# Minibinder mutations against a winged helix-turn-helix regulator

The starting design is an 89-residue minibinder that lays two helices against a winged helix-turn-helix transcriptional regulator from Methanomassiliicoccales. All structures and binding effects here are computed, and none comes from an experiment.

Target sequence: MAVEGNGGPGEGNCSLPKEVADGLRDAGGREGLLSRIPDKDTLKAISDRHQALSDPVRLQIVHLLGASELCPCVLKDLTGLTDSKLSYHLSILEKAKLTEWRQNKNWRVYRLTDLGRSYLDGMII

Starting design: HHEEDEEDFAARFEEIYEKVLEEGRELLKMMKEDQRQGGTNLDEEEMEEMLRSNIQDIIQNQYQRRGLDFEDNEEEEEMAQEIIDELLQ

Backbone model:
Amino acid sequence: MAVEGNGGPGEGNCSLPKEVADGLRDAGGREGLLSRIPDKDTLKAISDRHQALSDPVRLQIVHLLGASELCPCVLKDLTGLTDSKLSYHLSILEKAKLTEWRQNKNWRVYRLTDLGRSYLDGMII
Amino acid sequence: HHEEDEEDFAARFEEIYEKVLEEGRELLKMMKEDQRQGGTNLDEEEMEEMLRSNIQDIIQNQYQRRGLDFEDNEEEEEMAQEIIDELLQ
Repeated sequence: MAVEGNGGPGEGNCSLPKEVADGLRDAGGREGLLSRIPDKDTLKAISDRHQALSDPVRLQIVHLLGASELCPCVLKDLTGLTDSKLSYHLSILEKAKLTEWRQNKNWRVYRLTDLGRSYLDGMII
Repeated sequence: HHEEDEEDFAARFEEIYEKVLEEGRELLKMMKEDQRQGGTNLDEEEMEEMLRSNIQDIIQNQYQRRGLDFEDNEEEEEMAQEIIDELLQ
């Protein structure tokens, strides 16, 4: 396989439709496009948030917490989950920074973070 | 009686321990299955941290269900560590 040009695809020797070629130049070519990619840690965080929300049970929990901060006993009653299932789902959401909790005696009181709220508010139903 | 109080504490500890262990086995199974299916991508340190956090939450739920308070954090931490050690054997 032959390699064309000095920099690979784009402004070099690649044959492109005019609109694509013009857009690539306007974006700053290869380096311009690559500079728009968030760093790996940011991409991982975004990916983790979407994985956390790609489960119907976790979506249910996010909607419940959107209405009120809740303790696990109430969440368990409303969702019908076992302790282990609820705790696991909550820990996935917490790792994704969508929920948080504070200690109140023997209770963890859960609420959405600002980030979790913005994801809930942005959901298209 | 002091002896009765010690037996009450020991029985309570044993009952909660067994319940948390049972829930912990289910939890670990779910964590491993999600990892296998690509729903999570946790390294060993992250997996153990998540396991510990979940076990602590389960312990707190068991105490709450029985109307109990922790006498001190050492009791909770000891139970959590023993559960984790047994789960990871």

Binder helix 1 runs past target S84, K85 and Y88, with L27, M30, M31 and D34 gathered around the tyrosine. Binder helix 2 crosses the same target helix, from K95 past S91 and S87 to D83, and reaches target N106, W107 and R108.

Mutations always refer to the binder. Each mutant is built on and compared with the reference, the best design up to that point.

## 1. E46F

E46, in helix 2, forms a salt bridge with target K95. Set against the reference, E46F is predicted to be a weaker binder, and it is dropped. The phenylalanine rests against K95 but cannot pair with its charge, which probably accounts for the loss.

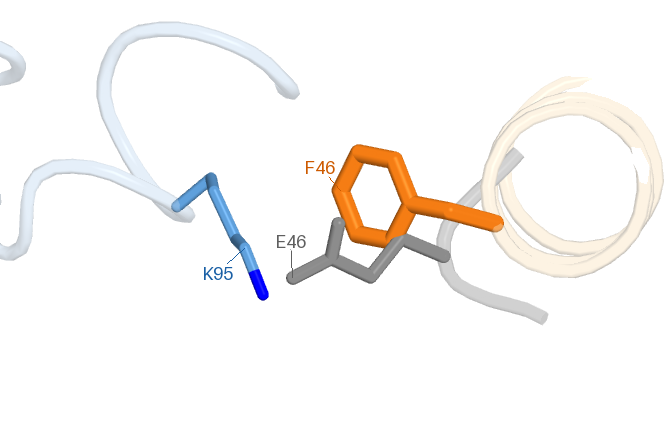
E46F beside target K95, with the old side chain gray, the new one orange and target residues blue. The close-ups each come from a single predicted structure, whose polar contacts are dashed; the text follows the consensus of the predictions, so the two can differ.

## 2. E23D+E26K+N54K

In helix 1, E23 and E26 hydrogen-bond to target S84. In helix 2, N54 bonds to target S87, S91 and the Y88 backbone. The computed outcome is negative for binding, so the reference stands.

The pose shifts, and binder D34 picks up a salt bridge with target R58. K54 still bonds to S87 and S91, but D23 and K26 have no lasting contact. Losing the hold on S84 may matter, though no single mutation can be blamed.

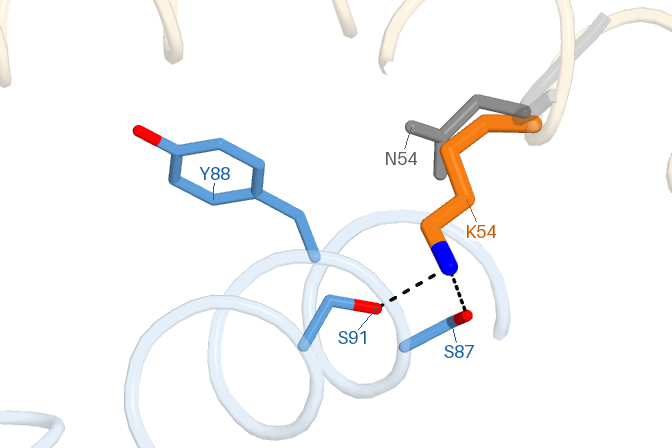
N54K near target S87, Y88 and S91, with the old binder overlaid on the new pose.

## 3. E26L+L27R+E46R

Binder E26 bonds to target S84, L27 leans on target Y88, and E46 pairs with target K95. Swapped into the reference, these mutations severely impair predicted binding and are discarded.

The mutant has no reliable pose from which to read contacts. Plausibly, arginine suits neither the nonpolar patch at Y88 nor the positive charge of K95, but the effects cannot be separated.

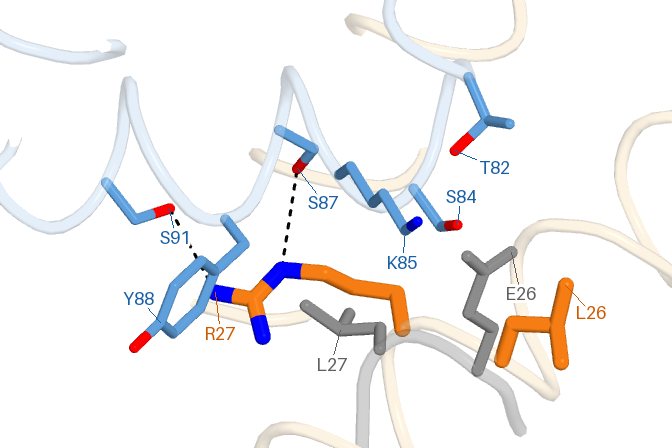
L27R and E26L near target T82, S84, K85 and Y88.

## 4. E26H

This mutant changes only E26, a hydrogen-bond partner of target S84. Binding is expected to decrease, and the glutamate stays. Histidine only grazes S84, which suggests that the flexible carboxylate is better placed to meet the serine hydroxyl.

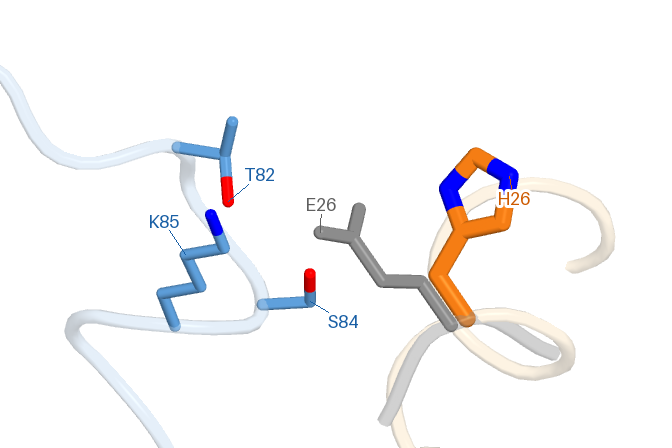
E26H near target T82, S84 and K85.

## 5. Q64N

Q64, late in helix 2, lies against target W107. Q64N is predicted to be a stronger binder and becomes the reference.

The asparagine keeps W107, adds contact with target N106 and hydrogen-bonds to its backbone. Binder S53 also gains bonds to target R108, and binder Q60 to target Q103. The shorter amide seems to seat helix 2 better against these strands and their loop.

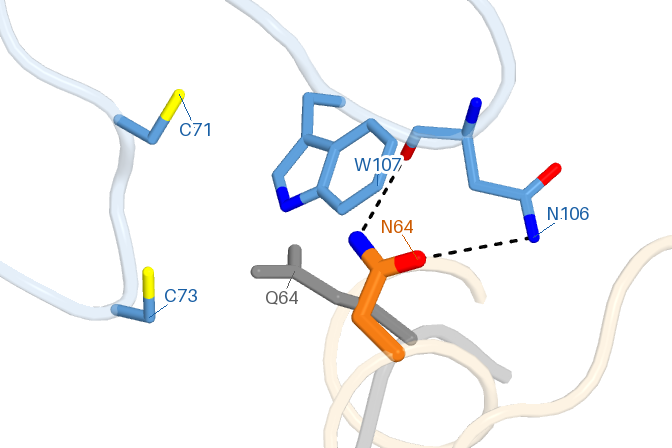
Q64N among target C71, C73, N106 and W107.

## 6. E23L

E23 bonds to the side chain and backbone of target S84, while sitting near the like charge of target D83. Computed against the reference, E23L is negative for binding and is not kept.

Leucine touches S84 without hydrogen-bonding, and binder I58 loses contact with D83. This polar spot probably suits a nonpolar side chain poorly, even though the like-charge pairing is gone.

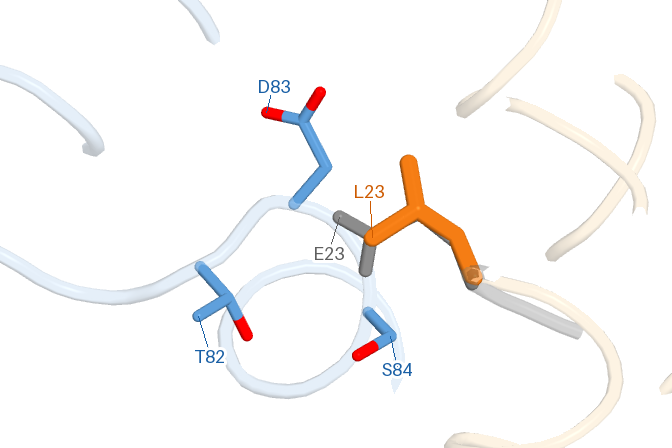
E23L near target T82, D83 and S84.

## 7. G24A+D69E+F70I

G24, in helix 1, has no persistent target contact. In the loop after helix 2, D69 bonds to target N106 and F70 rests against it. Together the mutations impair predicted binding, and the reference is unchanged.

A24 stays clear of the target, E69 only brushes N106, and I70 touches N106 and bonds to it through the binder backbone. Binder I58 again loses target D83. These contacts do not single out a cause.

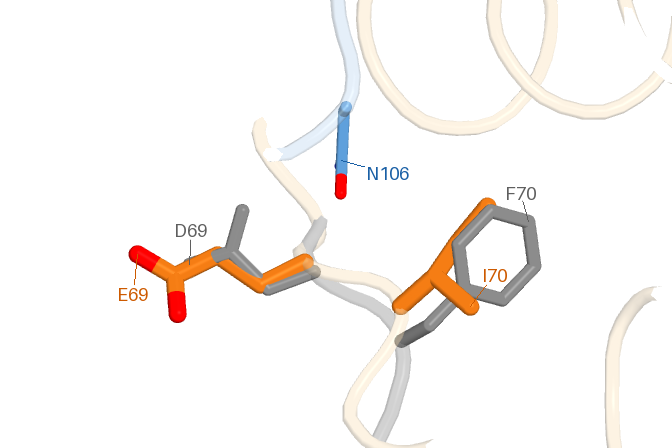
F70I and D69E beside target N106.

## 8. N61M

N61, in helix 2, makes only faint contact with target P72 and D83. With N61M, binding is expected to increase, and the mutant becomes the reference.

Methionine settles against both residues. Binder D57 also gains a bond to target Y110, and binder I58 reaches target S87. The longer, flexible, nonpolar side chain likely fills space that asparagine leaves open beside the proline ring.

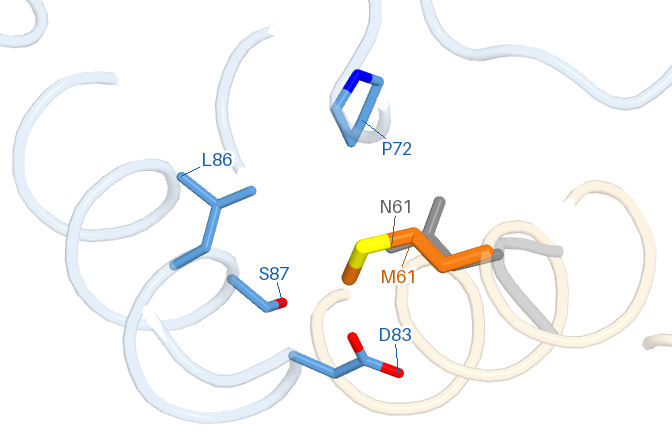
N61M among target P72, D83, L86 and S87.

## 9. N54G

The N54 side chain hydrogen-bonds to target S87 and S91. N54G is predicted to be about equivalent to the reference, which keeps its asparagine.

Glycine retains only a backbone bond to S87, while binder D57 gains a salt bridge with target R108. Either such adjustments compensate, or the asparagine's bonds are worth less than they appear.

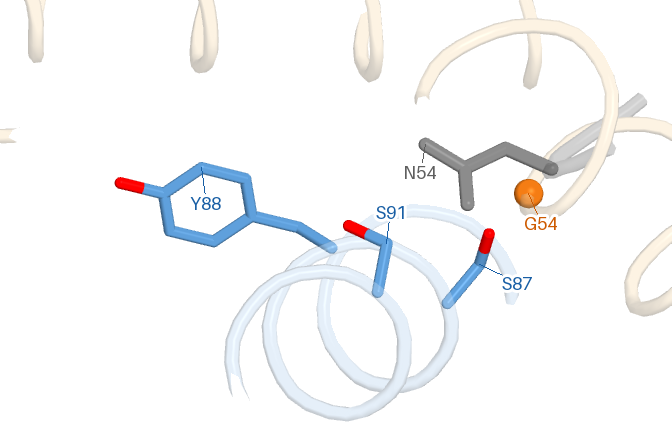
N54G near target S87, Y88 and S91.

## 10. K19E

K19, in helix 1, makes no regular contact with the target. The computed outcome of reversing its charge is flat for binding, and K19E is not adopted. Glutamate also stays clear, so the position is probably too distant to matter.

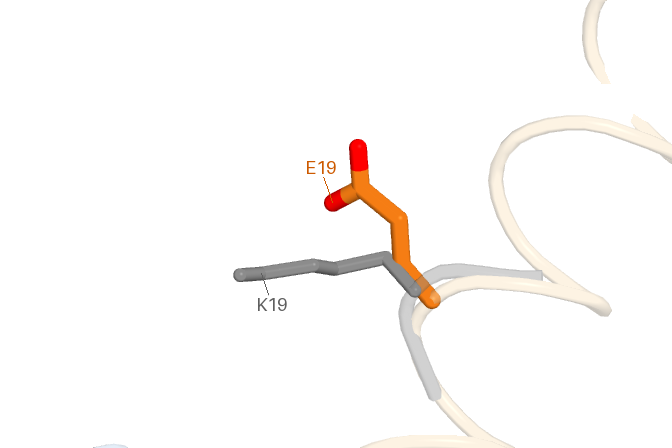
K19E, with no target residue close enough to be drawn.

## 11. G39A+M50L+Q60F

G39, in the loop after helix 1, skims target Q51. In helix 2, M50 lies across target Y88, S91 and K95, and Q60 bonds to target Q103. Swapped into the reference, the set impairs predicted binding and is left behind.

A39 still skims Q51, L50 only grazes target Y88, S91 and I92, and F60 trades the Q103 bond for contact with target N106. Binder S53 loses its bonds to target R108. Leucine's shorter reach may contribute, but it is not tested alone.

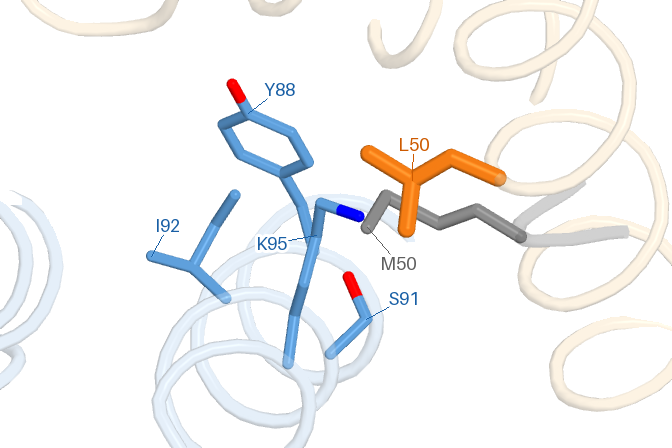
M50L near target Y88, S91, I92 and K95.

## 12. F70I

F70, resting against target N106, now changes on its own. Binding is expected to stay level, and the reference remains.

I70 keeps that contact and adds a backbone bond. Binder N64 gains a further bond to N106 while binder D69 loses its own, apparently an even trade. This suggests that the loss in mutant 7 involves G24A or D69E.

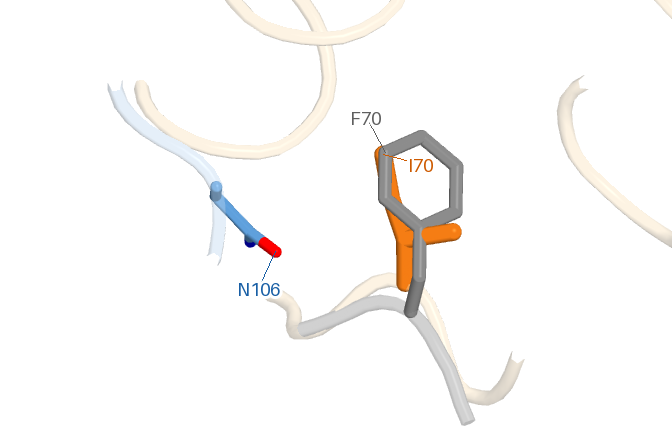
F70I beside target N106.

## 13. E23D

E23 bonds to target S84 and lies against target D83. E23D is predicted to be an equivalent binder and is not carried forward.

Aspartate stays near the charge of D83 and loses the S84 bonds, but binder E26 takes up a bond to that serine. This cover, absent in mutants 2 and 6, may explain why shortening is tolerated.

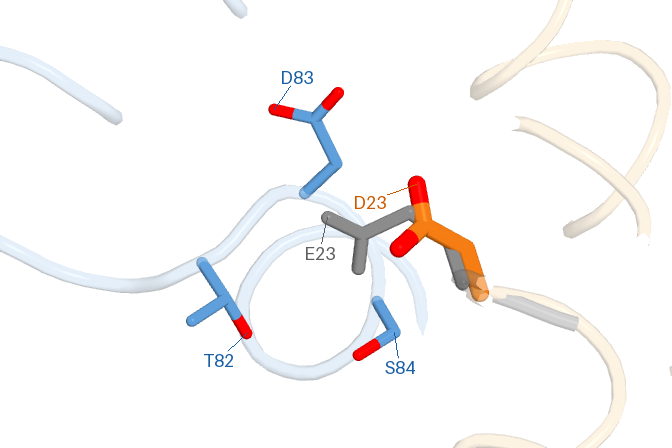
E23D near target T82, D83 and S84.

## 14. D57I

D57, in helix 2, touches target S87 and R108 and bonds to target Y110. Computed against the reference, D57I is flat for binding and is not retained.

Isoleucine contacts target P72, S87 and R108, and binder M61 extends to target C73 and L86. Hydrogen bonds to target Y110, Q103 and R108 are lost, so the added nonpolar contact seems only to offset them.

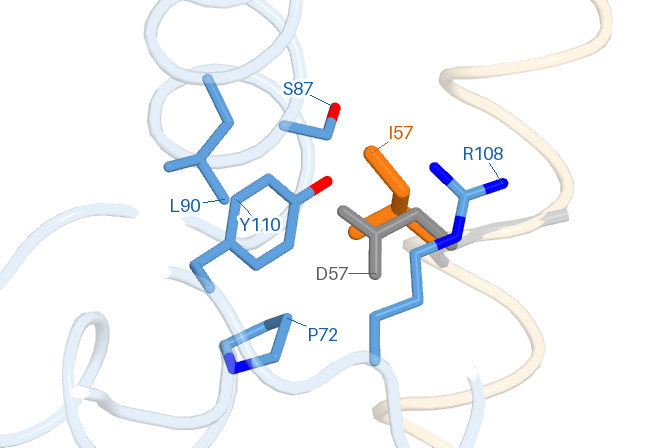
D57I among target P72, S87, L90, R108 and Y110.

## 15. L42M

L42, in the loop before helix 2, rests against target K95. L42M leaves predicted binding essentially unaltered, and leucine stays. Methionine makes the same contact, so either side chain appears able to cover the lysine's hydrocarbon stem.

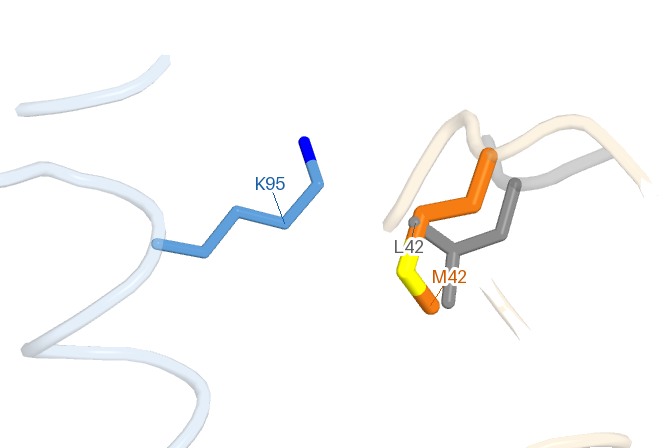
L42M beside target K95.

## 16. M30Y+D57N+F70I

Binder M30 spans target S84, K85 and Y88. Binder D57 meets target S87, R108 and Y110, and F70 meets target N106. With all three mutations, binding is expected to increase, and this mutant becomes the reference.

Y30 lies against K85 alone, while binder E26 gains bonds to target T82 and S84. N57 bonds to S87 and still touches R108, and I70 adds its backbone bond to N106. Since F70I alone is neutral, the gain probably involves M30Y, D57N or both, but neither is isolated.

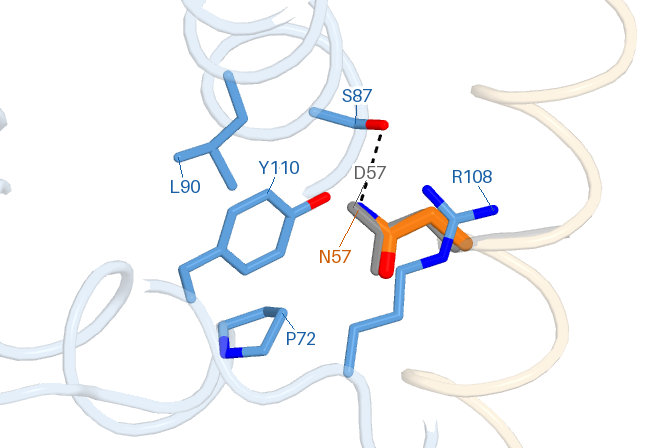
D57N among target P72, S87, L90, R108 and Y110.

## The best design

The best design overall carries M30Y+D57N+N61M+Q64N+F70I. It is predicted to bind far better than the starting design, and its interface is modelled with confidence.

Final design: HHEEDEEDFAARFEEIYEKVLEEGRELLKYMKEDQRQGGTNLDEEEMEEMLRSNIQNIIQMQYNRRGLDIEDNEEEEEMAQEIIDELLQ

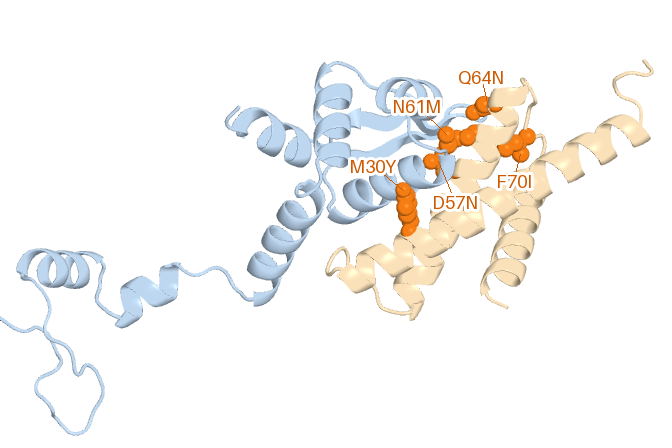
The whole final complex, with the target pale blue, the binder pale orange and side chains that differ from the start as orange spheres.

## What this target wants

The predictions favor a binder that covers the target helix from D83 to K95 and reaches both P72 and the N106 loop. The clearest gains come from methionine at binder 61, against target P72 and D83, and asparagine at binder 64, bonded to the target N106 backbone. Y30, N57 and I70 are favored as a set.

Acidic side chains are preferred at binder 23 and 26, facing target S84, and at binder 46, opposite target K95. Binder L27, M31 and M50 give target Y88 nonpolar cover, and binder Q62 and R65 give target D83 polar partners, though none is tested alone. Binder positions 19, 42, 54, 57 and 70 each tolerate the single substitution tried.

The models argue against leucine at binder 23, histidine at 26 and phenylalanine at 46. With less certainty, they also warn against adding positive charge at binder 26, 27 and 46, or shortening M50.